# Binding a mixed aromatic and charged surface on a nuclear transport factor 2 family protein

A surface on which aromatic rings lie among charged side chains poses a double problem: a binder must cover the rings without leaving the neighbouring charges stranded, away from both water and a partner. Such a surface, formed by β-strands and their connecting loops, was addressed here on a nuclear transport factor 2 family protein from Hyphomicrobiales. All structures and effects on binding were computed predictions, and none was measured.

Target sequence: MQTDDTIEMSKNIPADLPNVIRNFVLRTNAGDSAGVLECFTSDAILSDGDQKYQGRAELAAWDRNDNVGVQSQLTITTWAVFFRGYRIAVKVAGNGFTGTGEMNFQLLDGKIALLSISEANVN

Starting binder sequence: SSEFFSEEELAEVREELNGFDTEEFREFIRRLIEEAEERGAAEEDIRSIKRAYEKLSSGGPEAMLELYKSDPEFREILLLIIFYFKLYLKRRQ

This is the structural model for those sequences.
Amino acid sequence: MQTDDTIEMSKNIPADLPNVIRNFVLRTNAGDSAGVLECFTSDAILSDGDQKYQGRAELAAWDRNDNVGVQSQLTITTWAVFFRGYRIAVKVAGNGFTGTGEMNFQLLDGKIALLSISEANVN
Amino acid sequence: SSEFFSEEELAEVREELNGFDTEEFREFIRRLIEEAEERGAAEEDIRSIKRAYEKLSSGGPEAMLELYKSDPEFREILLLIIFYFKLYLKRRQ
């Protein structure tokens, strides 16, 4: 697992992560819904707790209801390589969920093919 | 157990595992182990992928399903293995 204290005063976005993951966080924080959706493959799957979303229309609904539309602000705390992607611990603030969670980004050809979001483990 | 999965999810996983060519699926998992080692994945993650390989090799899809039902940490691993194998099958066309 890598922490990113060497990157620009430990800002939200570690430079060592792939550009698409960095852009997902940057664009979420900037309120850029179109840019967030461009981070995903056309048939990407997003899992948020019990809810599953597939494809652009459903991901747009998730973004509107649970992400940019509720002014989510994401801060990456730690990250690690996992399969063909990354597990990322995040702090989430905004008008929706506030707390900590884990995002599992699995990539295909430089885009997000699968994103799994869960609350942080209690142990 | 306290970790939840629906009967519908279990049925979907069973159907997928039973539909895969076992030899091709086993070899795919073996390659995932090599990739995880090359990428420097955590030792516990590599061990979990190896468990998938061992269960498939020793007891086929049913042994994997039994582990899926009893081990919450394995559920995520197996679902990701299935996800990537389905992508592999699609792109092999």

In the starting model, helices 2, 3 and 5 of the 93-residue binder surrounded target Phe82 and Phe83, and salt bridges reached target Arg84, Arg87, Asp43 and Asp109. Each mutant was made from, and compared with, the working design, meaning the best sequence up to that point. Several residue numbers occur in both chains, so target residues are marked as such, and all replacements belong to the binder.

## Apolar patches and the target's Phe83 loop

The replacement Phe83→Val, in binder helix 5, was predicted to be very harmful. The ring had rested against target Ala113 and Leu114, whereas valine made no lasting contact. Binder Leu80 picked up target Leu114, but binder Ile77 lost target Phe83, and binder Glu76 came close to the like-charged target Glu102. Valine was probably too short to reach the apolar patch.

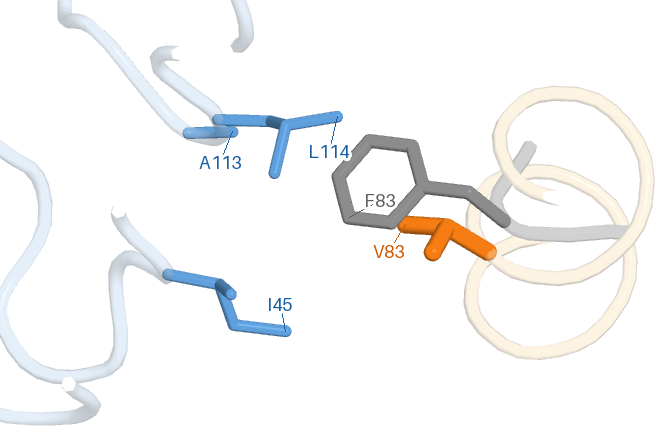
Binder Phe83→Val beside target Ile45, Ala113 and Leu114, with the old side chain gray, the new one orange and target residues blue. Dashes in these pictures mark polar contacts in a single prediction; the text goes by what most predictions agree on, which may be fewer bonds.

Arg39→Tyr, in helix 2, ranked far worse. Arginine had lain along target Val81 and Arg84 and hydrogen-bonded to the backbone of target Phe83 and Gly85, while tyrosine merely grazed target Val81. A guanidinium group on a flexible chain can serve several backbone carbonyls at once, which a rigid phenol presumably could not imitate.

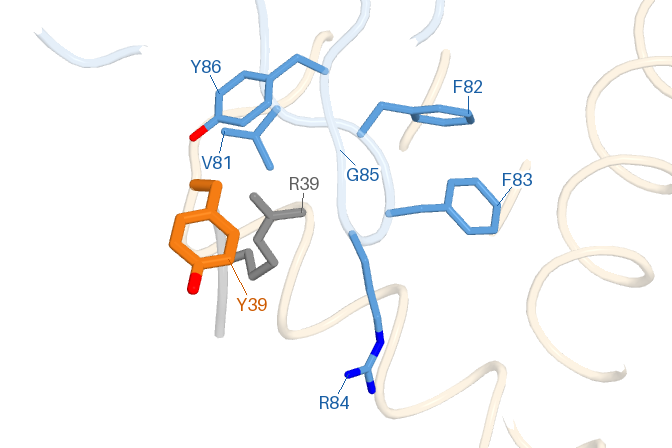
Binder Arg39→Tyr beside the target segment from Val81 to Tyr86.

The mutant Leu32→Met, also in helix 2, underperformed in silico. Both side chains touched target Phe83, so the contacts did not explain the result. Branched leucine may simply have fitted the ring better than the more flexible methionine.

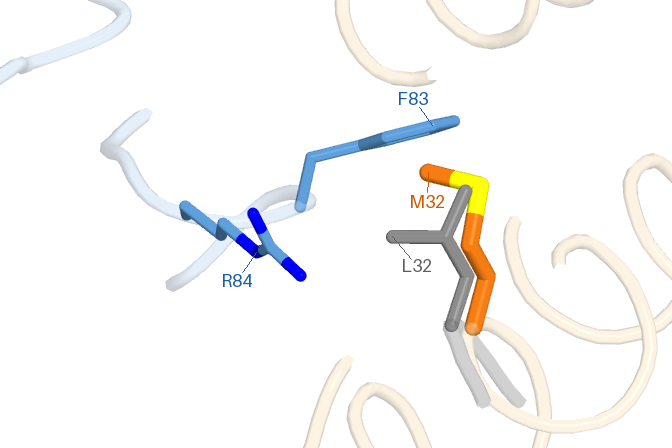
Binder Leu32→Met with target Phe83 and Arg84.

## The charged and polar rim

Glu35→Asp in helix 2, combined with Arg91→Lys in helix 5, ranked worse. Both salt bridges survived, from position 35 to target Arg84 and from position 91 to target Asp109. Lysine, however, lacked arginine's contact with target Leu108, and binder Glu76 lost its pairing with target Arg87. Conserving charge was apparently insufficient, although the cost could not be assigned to either replacement.

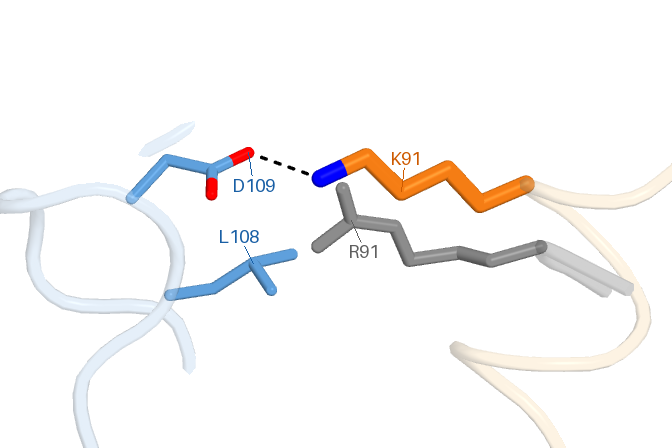
Binder Arg91→Lys with target Leu108 and Asp109.

The charge reversal Glu35→Lys underperformed severely in silico. The binder could no longer be placed reliably on the target, so the new contacts were unknown. Since glutamate had paired with target Arg84, the likely cause was the exchange of an attraction for a repulsion.

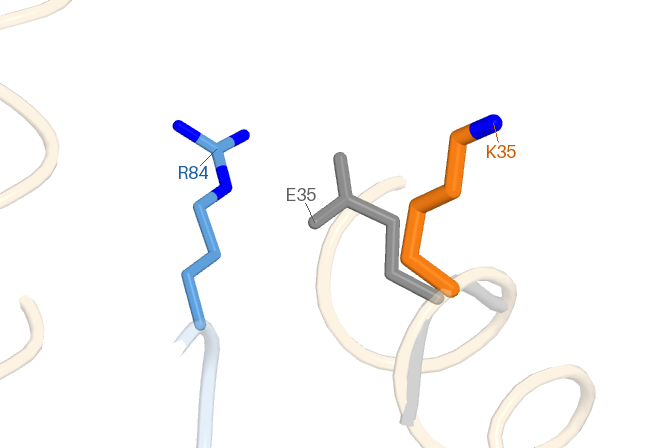
Binder Glu35→Lys near target Arg84, with the mutant laid onto the working design's pose.

Tyr84→Arg together with Arg91→Gln, both in helix 5, was predicted to be strongly harmful, and the binding mode became uncertain. Tyrosine had contacted target Phe83, Arg84 and Gln106, with hydrogen bonds to target Gln106 and the backbone of target Leu107. Its replacement would put a positive charge near target Arg84, while glutamine at position 91 could not form a salt bridge with target Asp109. Either change might have been responsible.

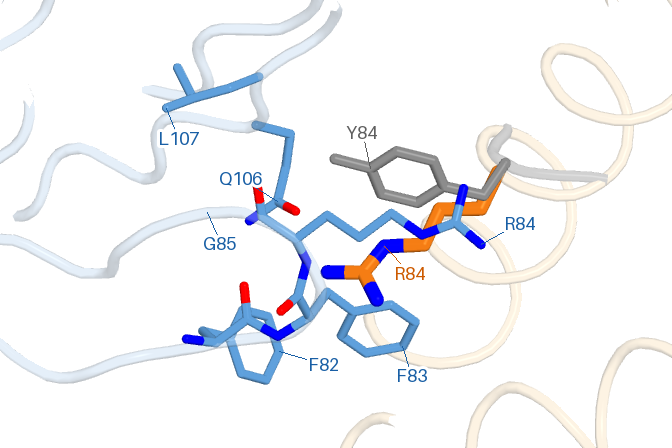
Binder Tyr84→Arg near target Phe82 to Gly85, Gln106 and Leu107, with the mutant laid onto the working design's pose.

In helix 3, Asp45→Val was predicted to be harmless, though no improvement. Valine kept the contact with target Phe82 and gave up the salt bridge to target Arg87. That ion pair seemed either to contribute little or to be offset by a more apolar neighbour for the ring.

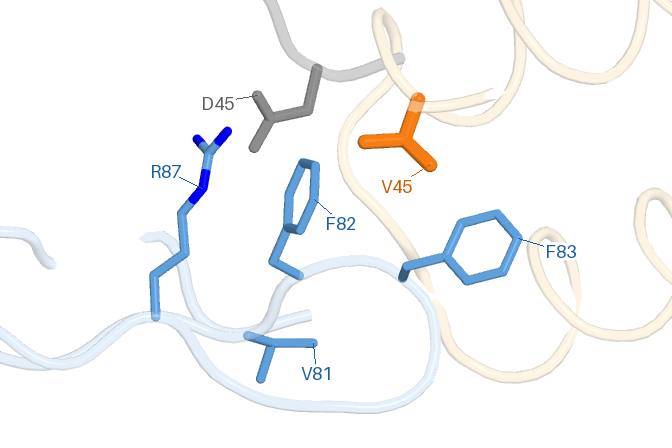
Binder Asp45→Val with target Val81, Phe82, Phe83 and Arg87.

The helix 2 double mutant Glu35→Gln and Arg39→Glu ranked much worse. Gln35 held target Arg84 by a hydrogen bond, and Glu39 took over the salt bridge to it. Arginine's bonds to the target backbone disappeared, however, as did the contact between binder Ile77 and target Phe83. A carboxylate cannot donate hydrogen bonds to carbonyls, and the relocated ion pair apparently did not compensate for the combined losses.

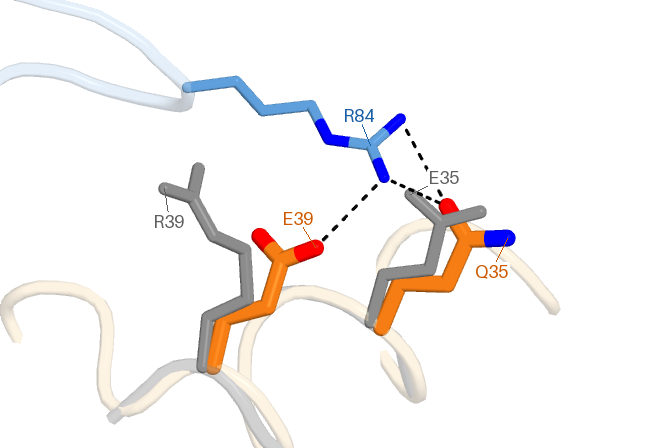
Binder Arg39→Glu and Glu35→Gln around target Arg84, with the old binder laid onto the new pose.

Pairing Glu35→Leu with Glu76→Arg, in helices 2 and 5, underperformed heavily in silico, and no dependable arrangement of the complex emerged. Glu76 had touched target Phe82, paired with target Arg87 and hydrogen-bonded to target Asn104. The mutant removed the partner of target Arg84 and offered target Arg87 a like charge, both plausible liabilities on this basic part of the surface.

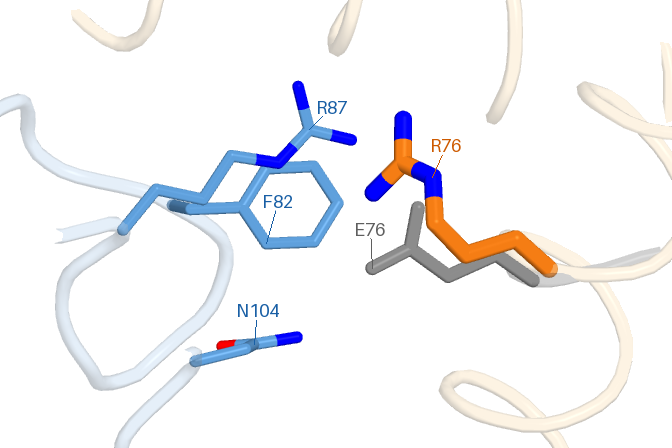
Binder Glu76→Arg near target Phe82, Arg87 and Asn104, with the mutant laid onto the working design's pose.

## Helices 2, 3 and 5 around the target's aromatic pair

Arg39→Asn with Tyr84→His was predicted to be harmful. The short asparagine held no persistent contact with the target. Histidine retained target Arg84 and the hydrogen bond to target Gln106, but lost target Phe83 and Leu107. The binder also shifted: its Phe83 met target Gln106, its Glu76 left target Phe82, and its Arg91 left target Leu108 and Asp109. Shortening side chains on both helices may have loosened the hold on the loop between them.

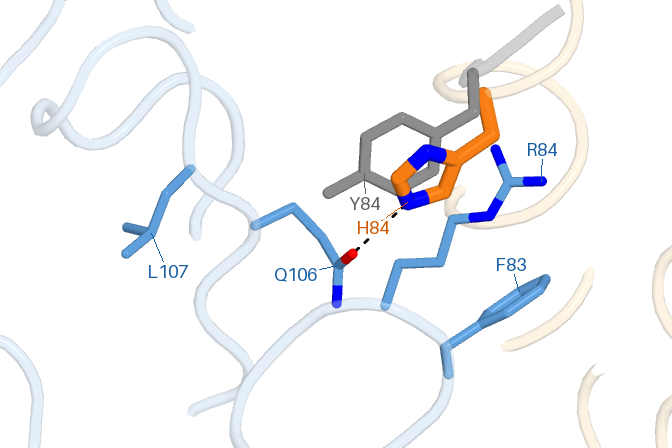
Binder Tyr84→His with target Phe83, Arg84, Gln106 and Leu107.

Arg39→Glu, now accompanied by Ile81→Val in helix 5, ranked far worse. Glutamate again traded the backbone hydrogen bonds for a salt bridge to target Arg84, and the binder moved on the surface. The smaller valine still reached target Phe83. Taken with the earlier mutants at position 39, this suggested that the missing arginine was the main cost, although this pair did not isolate it.

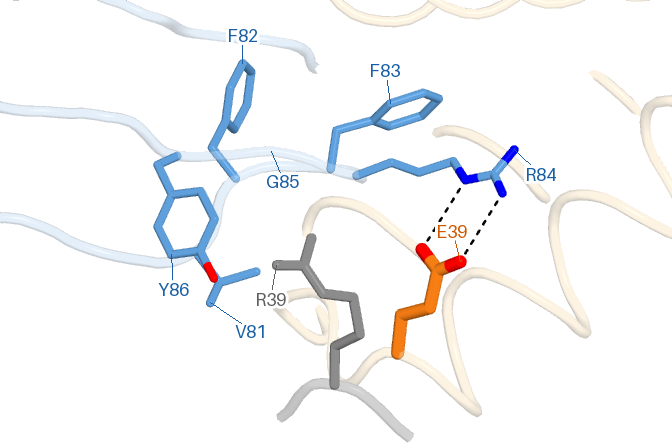
Binder Arg39→Glu alongside target Val81 to Tyr86.

Phe28→His in helix 2 and Ile77→Val in helix 5 together ranked about level with the working design. Phe28 had only brushed target Arg84, and histidine made no regular contact. Val77 kept target Phe83 but no longer reached target Phe82. The lost contacts appeared to be marginal, and the starting sequence remained the working design.

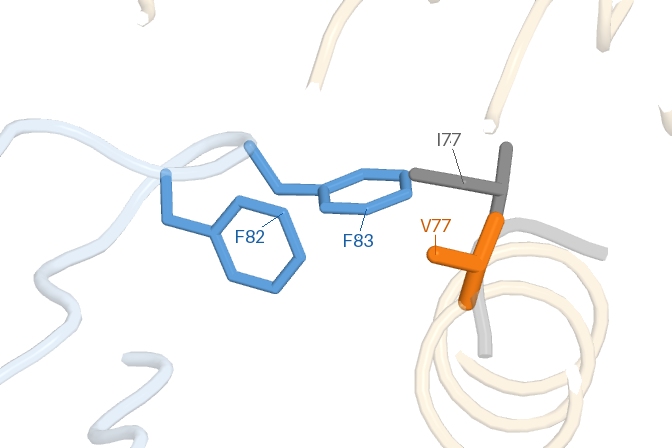
Binder Ile77→Val with target Phe82 and Phe83.

Arg26→Ala, in helix 2, outperformed the working design in silico and was carried forward. Neither residue engaged the target consistently, so the contacts offered no explanation. Alanine's high helix propensity, or the removal of a positive charge from a binder facing target arginines, may have contributed indirectly.

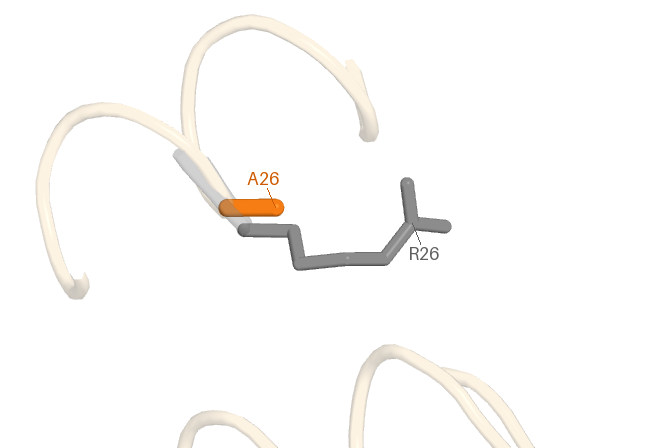
Binder Arg26→Ala, with no target residue close enough to be drawn.

The combination of Asp45→Tyr and Phe83→Leu was predicted to be highly harmful. Tyr45 lost the salt bridge to target Arg87 but touched target Phe82 and Phe83 and hydrogen-bonded to the latter's backbone. Binder Leu83 kept target Leu114 while losing target Ala113. Because valine had been tolerated at position 45 but not at 83, the loss of the ring was a reasonable suspect, though tyrosine's bulk could not be excluded.

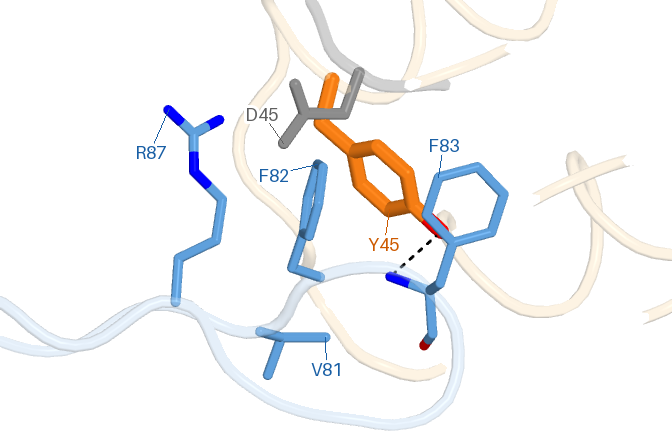
Binder Asp45→Tyr with target Val81, Phe82, Phe83 and Arg87.

## Helix 5 against the target's strands

Thr22→Ser, in a loop, together with Glu76→Leu ranked better, and both replacements entered the working design. Position 22 made no sustained target contact in either form. Glu76 had paired with target Arg87 but also lay near target Glu102. Leucine kept the contact with target Phe82 without that repulsion, and binder Glu73 took over the salt bridge. Binder Leu80 gained target Leu114, while binder Phe83 lost target Ala113. An apolar residue beside the target ring, with the charge supplied from nearby, plausibly explained the gain, but Ser22 was not tested separately.

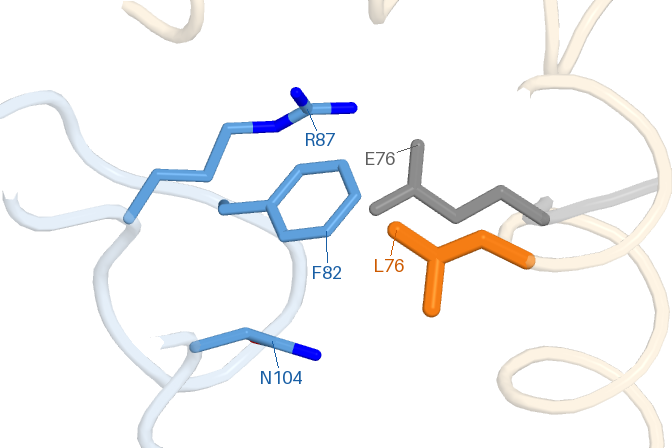
Binder Glu76→Leu with target Phe82, Arg87 and Asn104.

Tyr84→Phe underperformed by a wide margin in silico. The ring still met target Phe83, Arg84 and Gln106, but without a hydroxyl it could not hydrogen-bond to target Gln106. Although binder Phe83 regained target Ala113, binder Arg39 lost its bond to the backbone of target Gly85, binder Leu76 left target Phe82, and binder Leu80 left target Leu114. In this sequence, the penalty may have reflected that wider loosening as much as the missing hydrogen bond.

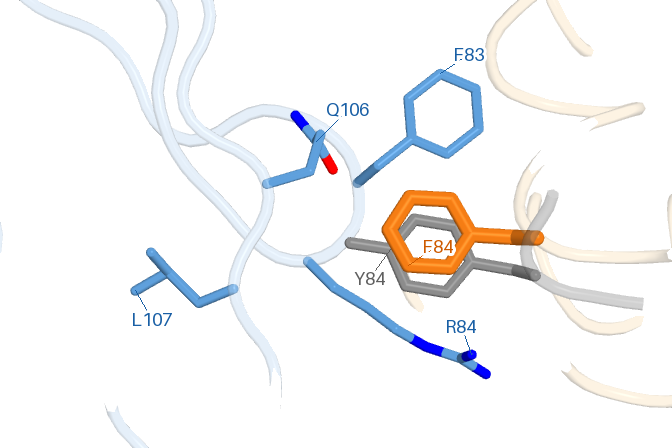
Binder Tyr84→Phe with target Phe83, Arg84, Gln106 and Leu107.

Ala41→Val, in the loop after helix 2, with Leu80→Ile in helix 5 was predicted to be helpful, and the pair was retained. Alanine had scarcely reached target Val81, whereas valine lay against both target Val81 and Phe82. Isoleucine kept leucine's partners, target Phe82, Phe83, Gln106 and Leu114. Elsewhere, binder Glu12 paired with target Lys52, binder Arg39 settled against target Gly85, and binder Leu76 met target Asn104. Fuller burial of the apolar strand residues was a likely benefit, though neither replacement could be credited alone.

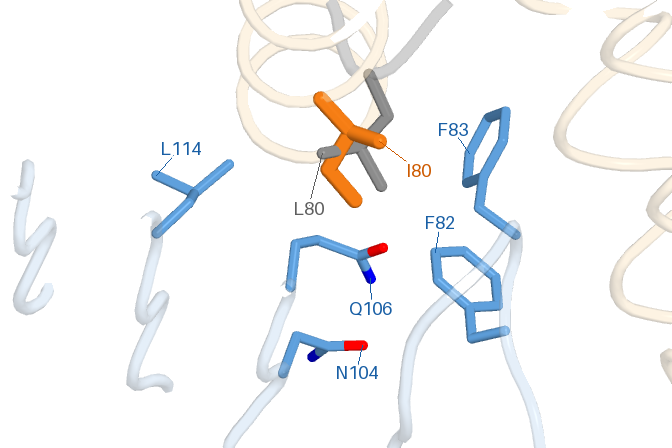
Binder Leu80→Ile with target Phe82, Phe83, Asn104, Gln106 and Leu114.

Tyr84→Phe, repeated on this working design, ranked about the same and was not adopted. The ring stayed against target Arg84 and Gln106, and the hydrogen bond to the latter was again lost. Binder Phe83 gained target Ile45, while binder Arg39 lost its contacts with target Arg84 and Gly85 and its hydrogen bond to target Tyr86. The hydroxyl's value thus depended on the surrounding sequence, perhaps because Val41 and Ile80 now steadied the interface enough to absorb its removal.

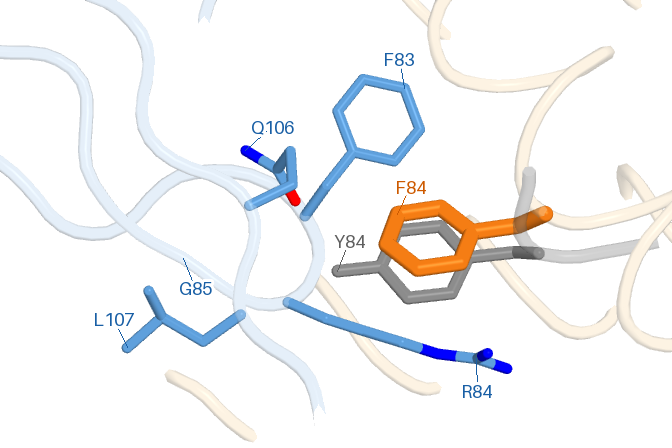
Binder Tyr84→Phe with target Phe83, Arg84, Gly85, Gln106 and Leu107.

## What the target wants from a binder

The best design carried Thr22→Ser, Arg26→Ala, Ala41→Val, Glu76→Leu and Leu80→Ile. It ranked far better than the starting design, and its interface was predicted with confidence.

Final binder sequence: SSEFFSEEELAEVREELNGFDSEEFAEFIRRLIEEAEERGVAEEDIRSIKRAYEKLSSGGPEAMLELYKSDPEFRLILLIIIFYFKLYLKRRQ

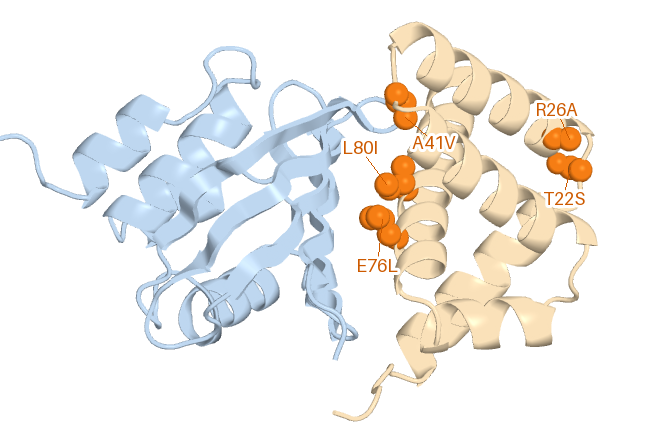
The whole final complex, with the target pale blue, the binder pale orange and the side chains that differ from the start as orange spheres.

The predictions favored a close aliphatic lining around target Phe82 and Phe83, supplied by binder Leu32, Val41, Ile49, Leu76, Ile77, Ile80 and Ile81. Leucine was preferred to methionine at position 32, and the evidence for positions 41, 76 and 80 came from paired replacements. Binder position 83 was best left as phenylalanine, large enough to reach the patch around target Ala113 and Leu114.

At the target loop, the predictions favored arginine at binder position 39, hydrogen-bonding to the backbone, and glutamate at position 35, facing target Arg84. Every mutant that altered either ranked worse. Position 84 suited an aromatic ring, with tyrosine the safer choice because phenylalanine was tolerated in only one of the sequences tried. Positions 45 and 77 were more forgiving, each accepting valine.

The changes to avoid, on these predictions, were a positive charge facing target Arg84 and probably Arg87, a smaller side chain at binder position 83, and any trade of Arg39's backbone hydrogen bonds for a side-chain salt bridge.